# Reshaping a helical minibinder against flavodoxin

The starting design was a 73-residue minibinder with two helices, laid against an acidic surface of flavodoxin from Paraliobacillus. All the structures and binding effects described here came from computation, and none from laboratory measurement.

Target sequence: MESITILYASMTGNTEEIAEIIESYIEKQGIKVERFQIGFDGFEVEQLFETDGVLIGTYTDGDGDLPFEAEDLYDELEELDLTGIPFGLFGSCDSMYTFYGGAIDSFETLVKECGANIVVPTLKIELSPEIEDIKTCESFAATFIEKSQK

Starting binder: MERDRDDERDRELLEEFDELIEPLKEQLRLLKKFGKKTDKRMYREMKKYLLEVIIALERAREIVRRRRERRLR

Backbone model:
């Protein structure tokens, strides 16, 4: 495993913090990480076929919807055959709202329907990651690396 | 009663934020339709700025939404 791609959407920084913890852990294992903020960084979906694994992180709109900036990525992925590509999903959630992590679940369902191999349980962190959450994020990353090999 | 008026005011504030945000989203959809084919670099740069404005407004809206949710708990 030589490279992992992280795509993330973040409004208040919480999902970005999760992505940074995951990125730091993966890089410490000697694996290259390419991290793109959805909507802001130039990312072409063809790059998904040039990486050894893909992590998608997102927040959920208060109504349970995808972030607006993530809608184009969602639509582009829907047209792809992702067979055999290892995926993992993560994001920041807020238990104050009825739809806990709905946008994360939407991406999970989509990539699975497109043939992706979701190799790790989806990671949902309450708000900003706290000290206890760092171990959870790192365990997620470790499992993703392990299950994506072979 | 007081709770009902506060809830109605927060609902109105959320609606006002939506009225600011939705036209900006529509502008971005138009920019994608025309700008992407005409000038990809211009489209990418303008997309970043419009998304920054949209997200800033969404952050402000979230403050009202969280206050309303706390009150309903």
């Amino acid at each position: 495993m030589e490279s992992i791609t992280i795509l993330y959407a973040s409004m208040t920084g919480n999902t970005e913090e999760i992505a940074e913890i995951i990125e730091s852990y993966i890089e410490k294992q000697g694996i290259k990480v390419e991290r793109f903020q959805i909507g802001f960084d130039g990312f072409e979906v063809e790059q998904l076929f040039e990486t050894d694994g893909v992590l998608i992180g997102t927040y959920t709109d208060g109504d349970g919807d995808l972030p607006f900036e993530a809608e184009d990525l969602y639509d582009e992925l829907e047209e792809l055959d992702l067979t055999g590509i290892p995926f993992g999903l993560f994001g920041s959630c807020d238990s104050m709202y009825t739809f806990y992590g709905g946008a994360i679940d939407s991406f999970e369902t989509l990539v699975k329907e497109c043939g992706a191999n979701i190799v790790v349980p989806t990671l949902k962190i309450e708000l900003s990651p706290e000290i206890e959450d760092i171990k959870t994020c790192e365990s997620f990353a470790a499992t993703f690396i392990e299950k994506s090999q072979k | 009663m007081e709770r009902d008026r506060d809830d109605e005011r927060d609902r109105e504030l959320l609606e006002e934020f939506d009225e600011l945000i939705e036209p900006l989203k529509e502008q971005l959809r138009l920019l994608k339709k025309f700008g992407k084919k005409t000038d990809k670099r211009m489209y990418r740069e303008m997309k970043k700025y419009l998304l920054e404005v949209i997200i800033a407004l969404e952050r402000a809206r979230e403050i009202v939404r969280r206050r309303r949710e706390r009150r309903l708990r």

The binder's first helix rested Lys25 and Leu28 on target Phe68. Its second helix set Leu51 and Ile55 against a greasy patch around target Met11 and Phe40, then ran on toward target Met96 and Tyr97. Binder Lys32 and Lys47 formed salt bridges with target Asp72. This design was the first lead.

## Glu52 to Lys, Glu58 to Phe

Changing Glu52 to Lys and Glu58 to Phe was predicted to weaken binding. Binder Glu52 had only grazed target Phe40, while Glu58 sat near the like charges of target Asp61 and Glu69. Removing that repulsion might have helped, but the mutant had no reliable pose to explain why it did not.

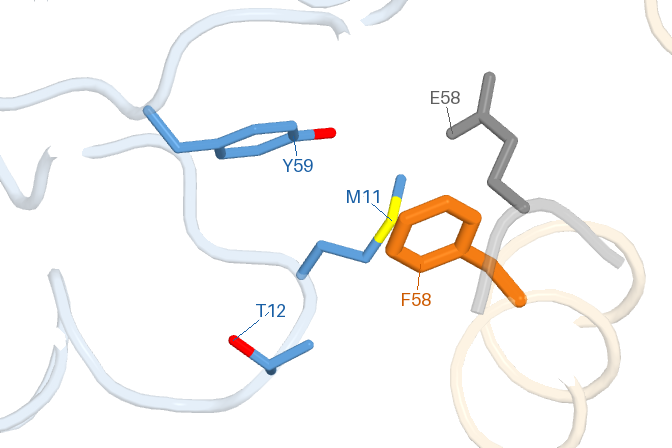
Glu58 to Phe near target Met11, Thr12 and Tyr59, with the old side chain gray, the new one orange and target residues blue. Throughout, dashed lines are the polar contacts of just the one model drawn; a bond that most other predictions lack is treated as absent in the text.

## Val53 to Gln, Arg65 to Tyr

With Val53 changed to Gln and Arg65 to Tyr, the binder was predicted to bind more weakly. Val53 had no lasting contact, whereas Arg65 had paired with target Asp61 and leaned on target Gly62 and Tyr97. Tyrosine cannot make that salt bridge, but without a dependable pose the cause remained open.

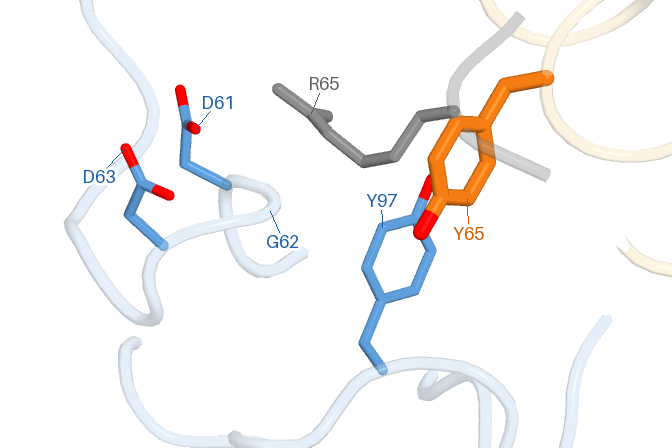
Arg65 to Tyr near target Asp61, Gly62, Asp63 and Tyr97.

## Arg65 to Lys, Glu69 to Leu

Arg65 to Lys together with Glu69 to Leu was predicted to be neutral. The lysine kept the positive charge and traded target Asp61 for Asp63. The leucine lay against target Met96 and Tyr97, as the glutamate had. Similar contacts apparently replaced the old ones, and the lead stood.

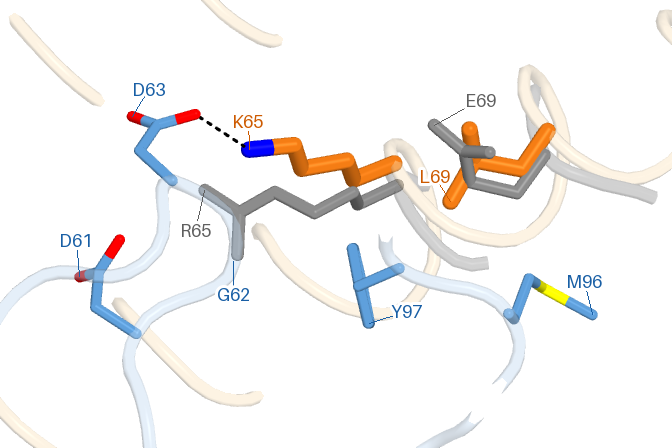
Arg65 to Lys and Glu69 to Leu near target Asp61, Asp63, Met96 and Tyr97.

## Lys47 to Tyr, Glu58 to Asp

Lys47 to Tyr with Glu58 to Asp was predicted to be strongly deleterious. Binder Lys47 had touched target Gly39 and paired with target Asp72, a pairing that needs a positive charge. Aspartate at 58 kept the negative charge on a shorter arm. No credible pose emerged, so blaming the missing salt bridge was only an inference.

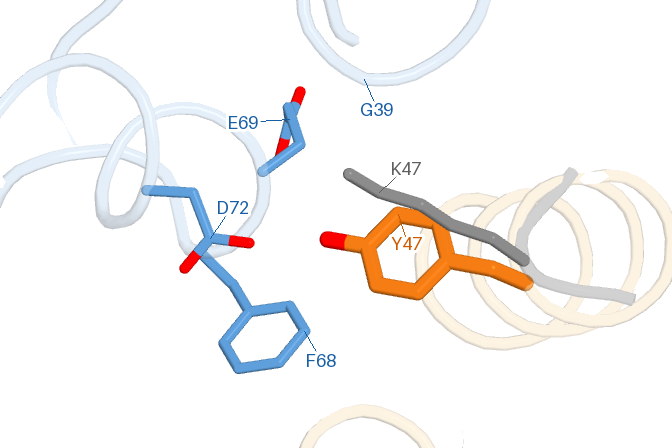
Lys47 to Tyr near target Gly39, Phe68, Glu69 and Asp72, with the mutant laid onto the earlier design's pose.

## Glu58 to Arg, Arg73 to Lys

The mutant combining Glu58 to Arg and Arg73 to Lys was predicted to bind far more weakly. Arginine at 58 might have attracted target Asp61 and Glu69, and the change at 73 conservatively replaced a residue touching target Met96. Again the pose was uncertain. Aromatic, shorter acidic and basic replacements for Glu58 had all fared poorly, though never alone.

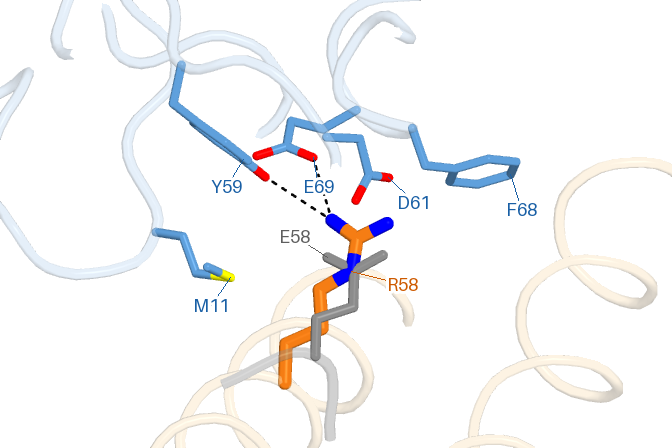
Glu58 to Arg near target Met11, Tyr59, Asp61, Phe68 and Glu69.

## Ile55 to Gln, Arg65 to Tyr

Ile55 to Gln plus Arg65 to Tyr was predicted to bind more tightly, and this mutant became the current lead. Gln55 still lay against target Met11 and Phe40, while Tyr65 gave up the arginine's contacts. The binder shifted, bringing its Arg29 onto target Phe68 and pairing its Lys32 and Lys36 with target Glu71 and Asp72, respectively.

The new seating may have suited the target's acidic helix better. Tyr65 had also appeared in a weaker mutant, so its company evidently mattered.

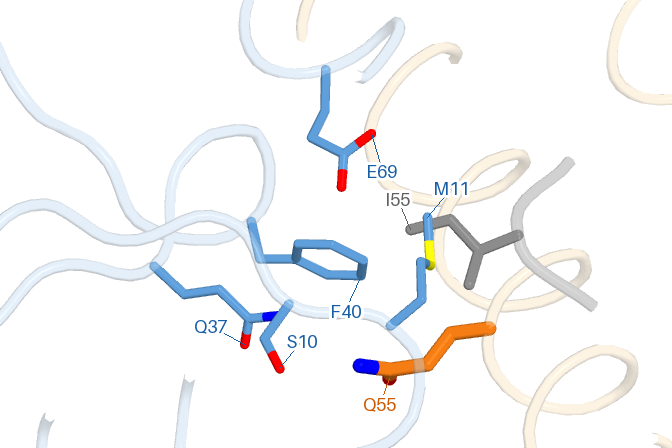
Ile55 to Gln near target Ser10, Met11, Gln37, Phe40 and Glu69.

## Glu8 to Ala, Ile54 to Gln, Glu69 to Leu, Arg73 to Gln

Together, Glu8 to Ala, Ile54 to Gln, Glu69 to Leu and Arg73 to Gln were predicted to be beneficial, and all were carried forward. Positions 8 and 73 stayed clear of the target, and Gln54 kept the isoleucine's contact with target Met11. Leu69 reached target Met96, a natural nonpolar partner that the glutamate no longer touched in the shifted pose.

Elsewhere, binder Lys48 gained a hydrogen bond to the backbone of target Phe40, and binder Leu51 met target Met11. No single change could be given the credit.

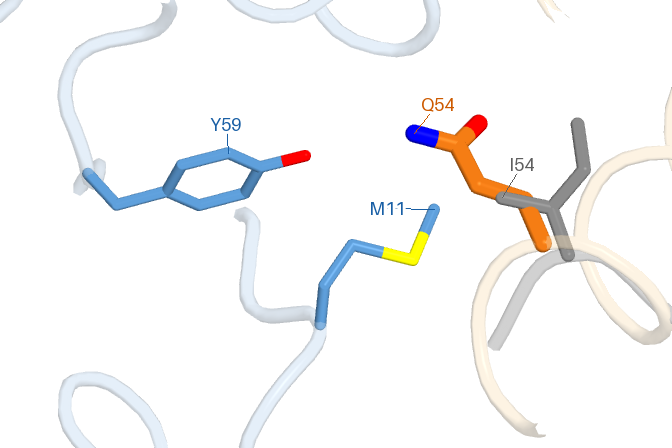
Ile54 to Gln near target Met11 and Tyr59.

## Tyr43 to Lys, Lys48 to Val

Predicted binding hardly moved when Tyr43 became Lys and Lys48 became Val. Tyr43's hydrogen bond to target Asp72 disappeared, as did Lys48's to the backbone of target Phe40, which the short valine only brushed. The contacts did not explain why these losses cost so little. The current lead was kept.

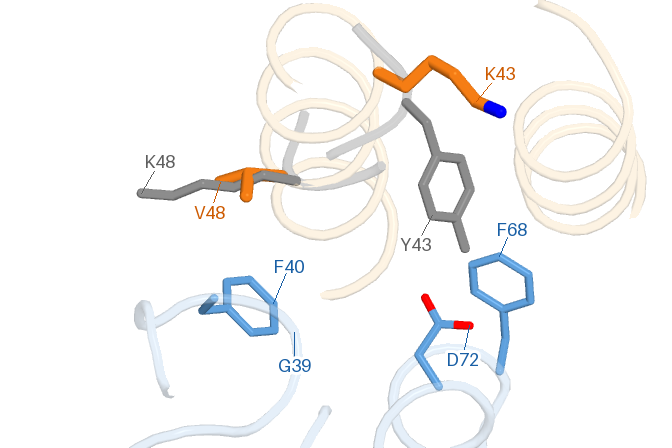
Lys48 to Val and Tyr43 to Lys near target Gly39, Phe40, Phe68 and Asp72.

## Leu28 to Phe, Glu62 to Leu

Leu28 to Phe with Glu62 to Leu was predicted to be deleterious. Each new side chain kept its partner, target Phe68 for position 28 and target Thr12 for position 62. However, binder Arg29 lost target Phe68 and Glu71, and binder Glu58 left target Met11. The added hydrophobic surface may have disturbed neighboring contacts.

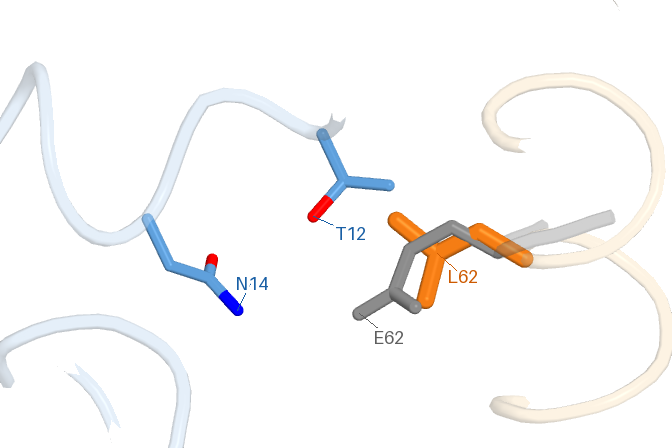
Glu62 to Leu near target Thr12 and Asn14.

## Leu28 to Met, Arg61 to Glu

Weaker binding was predicted for Leu28 to Met with Arg61 to Glu. Methionine still touched target Phe68, and position 61 had no stable contact before or after. Binder Arg59 lost its salt bridge to target Glu16, and binder Arg66 left target Leu127. Reversing a charge to negative near so acidic a target may have hurt even without direct contact.

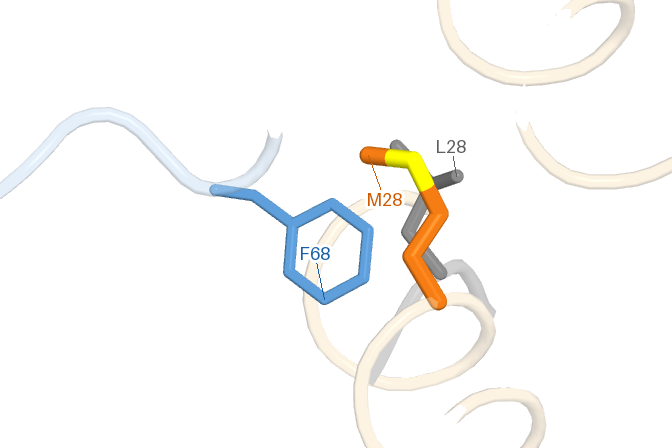
Leu28 to Met beside target Phe68.

## Leu28 to Phe, Leu51 to Ile, Arg66 to Glu, Leu69 to Ile

The combination of Leu28 to Phe, Leu51 to Ile, Arg66 to Glu and Leu69 to Ile was predicted to bind much more weakly, with no trustworthy pose. Binder Leu51 had nestled among target Met11, Gly39, Phe40 and Glu69, where isoleucine's branch near the backbone might fit poorly. The other changes altered residues facing target Phe68, Leu127 and Met96, so the damage could have been shared.

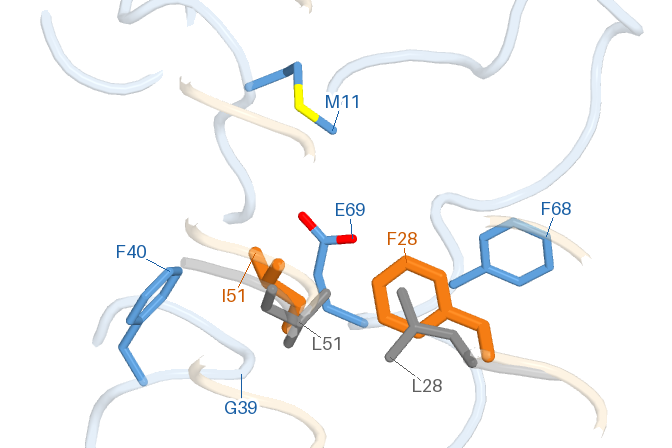
Leu51 to Ile and Leu28 to Phe near target Met11, Gly39, Phe40, Phe68 and Glu69.

## Arg59 to Ile, Arg66 to Leu

Arg59 to Ile and Arg66 to Leu yielded a mutant predicted to bind more tightly, which took over as the current lead. Ile59 stayed on target Thr12 but surrendered the arginine's salt bridge to target Glu16 and its hydrogen bond to the backbone of target Met11. Leu66 scarcely reached target Leu127.

Binder Gln55 now bonded to that Met11 backbone, binder Glu62 bonded to target Asn14, and binder Arg44 paired with target Glu44. Smaller side chains may have let these polar groups settle into place.

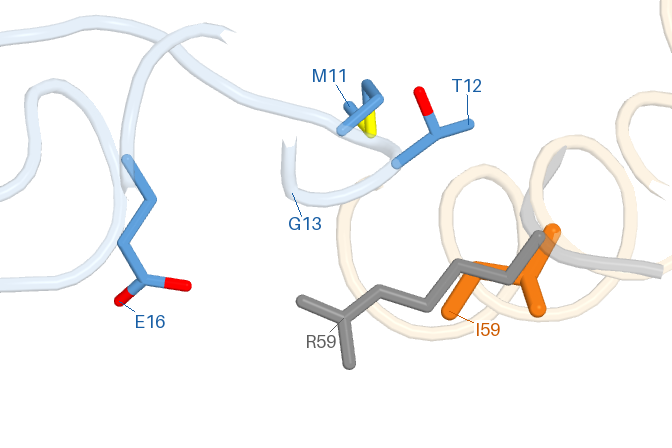
Arg59 to Ile near target Met11, Thr12, Gly13 and Glu16.

## Lys47 to Arg, Gln54 to Phe

Lys47 to Arg with Gln54 to Phe was predicted to be severely deleterious. Arg47 kept the salt bridge to target Asp72 but lost contact with target Phe68, while Phe54 touched Phe68 in place of target Met11. The binder moved, breaking the pairings of its Lys25 with target Asp61 and its Lys32 with target Glu71. The bulkier side chains may have forced a poorer seating.

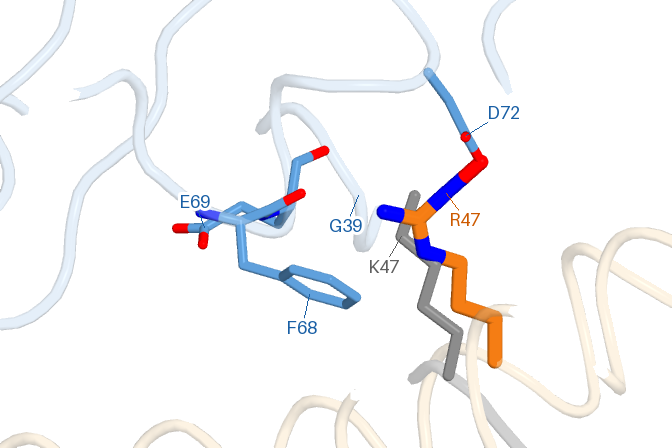
Lys47 to Arg near target Gly39, Phe68, Glu69 and Asp72.

## Arg29 to Lys, Tyr43 to Leu, Leu51 to Phe, Glu62 to Pro

Far weaker binding was predicted after changing Arg29 to Lys, Tyr43 to Leu, Leu51 to Phe and Glu62 to Pro. Arg29 had been peripheral, but Tyr43 and Glu62 had hydrogen-bonded to target Asp72 and Asn14, respectively. Phenylalanine could have crowded the site that Leu51 filled, and proline tends to break a helix. With no convincing pose, these remained suspicions.

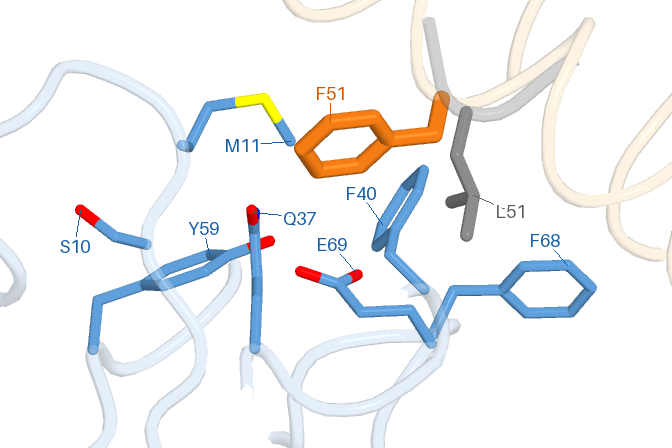
Leu51 to Phe near target Met11, Phe40, Tyr59, Phe68 and Glu69.

## Arg29 to Phe, Gln54 to Gly

Arg29 to Phe and Gln54 to Gly were together predicted to be highly deleterious, and the pose was unresolved. Arg29 had only skimmed target Phe68. Glycine removed the side chain resting on target Met11 and may have loosened the helix. Position 54 had fared better with medium-sized residues than with a ring or no side chain.

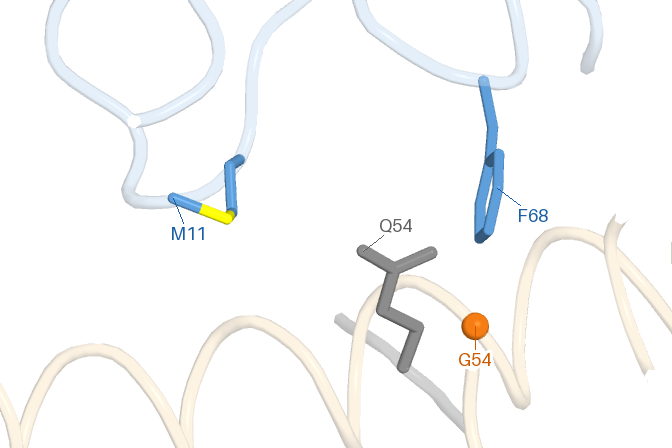
Gln54 to Gly near target Met11 and Phe68.

## Gly35 to Lys, Val53 to Gln

The mutant with Gly35 to Lys and Val53 to Gln was predicted to bind more tightly and became the current lead. Where glycine had offered no contact, Lys35 lay along target Asp72 and formed a salt bridge, taking over from binder Lys32 and Lys36. Binder Lys40 paired with target Glu44, and binder Arg44 and Lys47 gained hydrogen bonds to the target's backbone.

Gln53 made no lasting contact and had earlier appeared in a weaker mutant. Lys35 was thus the likelier contributor, though it was not tested alone.

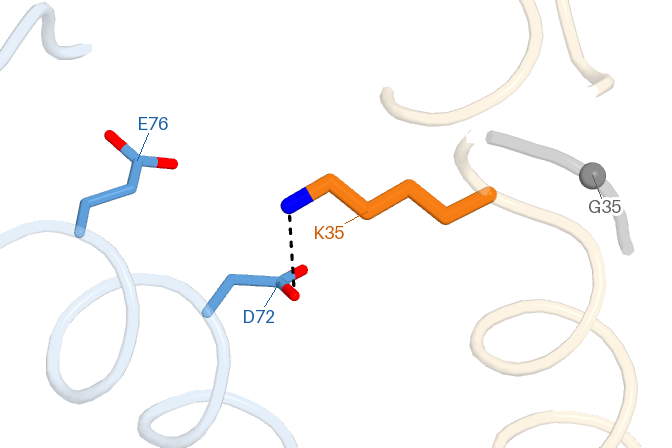
Gly35 to Lys near target Asp72 and Glu76, with the old binder laid onto the new pose.

## Leu14 to Met, Glu52 to Lys

Leu14 to Met with Glu52 to Lys left predicted binding about the same, and neither was kept. Position 14 stayed off the interface. Lysine at 52 rested on target Phe40 as glutamate had, suggesting that this contact depended little on charge.

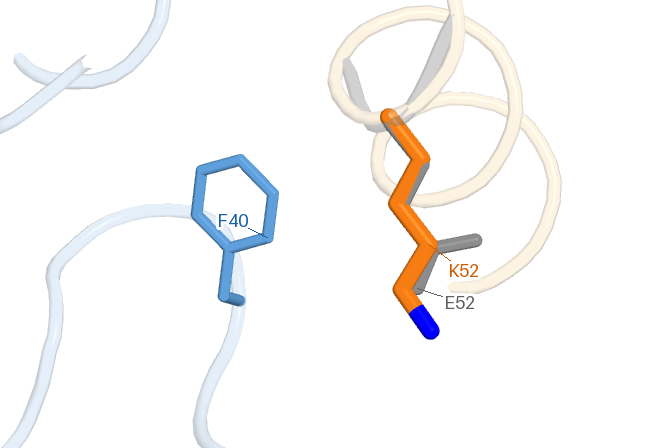
Glu52 to Lys beside target Phe40.

## Met1 to Gln, Arg44 to Gln

Met1 to Gln and Arg44 to Gln were predicted to be neutral as a pair, so the lead stood. Position 1 made no contact. Gln44 lost the arginine's salt bridge to target Glu44 and its hydrogen bond to the backbone of target Phe43. Binder Lys40, which also paired with Glu44 in the lead, may have made these dispensable.

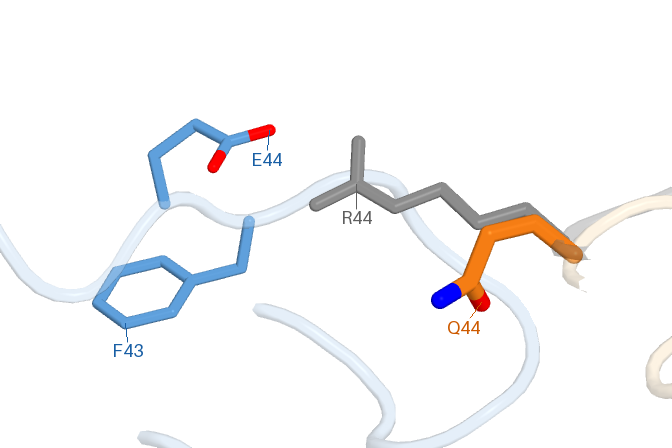
Arg44 to Gln near target Phe43 and Glu44.

## What this target wanted

The best design was the lead that had acquired Lys35 and Gln53. It also carried Ala8, Gln54, Gln55, Ile59, Tyr65, Leu66, Leu69 and Gln73. It was predicted to bind far more tightly than the start, with a confidently modelled interface.

Final binder: MERDRDDARDRELLEEFDELIEPLKEQLRLLKKFKKKTDKRMYREMKKYLLEQQQALEIAREIVYLRRLRRLQ

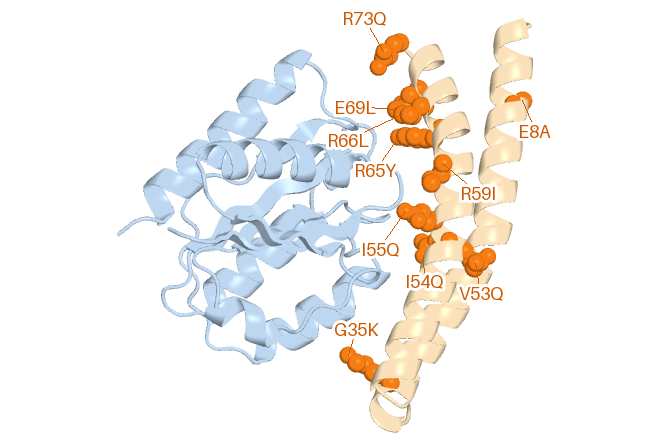
The final complex, with the target pale blue, the binder pale orange and the side chains that differ from the start as orange spheres.

The predictions favored a closely fitted center: binder Leu51 between target Met11 and Phe40, and binder Leu28 on target Phe68. Beside these, glutamines at 54 and 55 lay against target Met11, with Gln55 also bonding to its backbone.

Around that center, the favored binder answered acids with lysines. Its Lys25 met target Asp61, its Lys32 met Glu71 and Asp75, its Lys35 and Lys47 met Asp72, and its Lys40 met Glu44. Farther along the second helix, it mixed nonpolar contacts, Ile59 on target Thr12 and Leu69 on target Met96, with hydrogen bonds, from Glu62 to target Thr12 and Asn14 and from Tyr65 to target Asp94.

The predictions tolerated substitutions at binder positions 43, 44, 48 and 52. They disfavored mutants that replaced Leu28, Lys47, Leu51 or Glu58, put a ring or glycine at 54, or introduced proline or new acids into the second helix. Because changes always came in groups, these cautions applied most firmly to the combinations tried.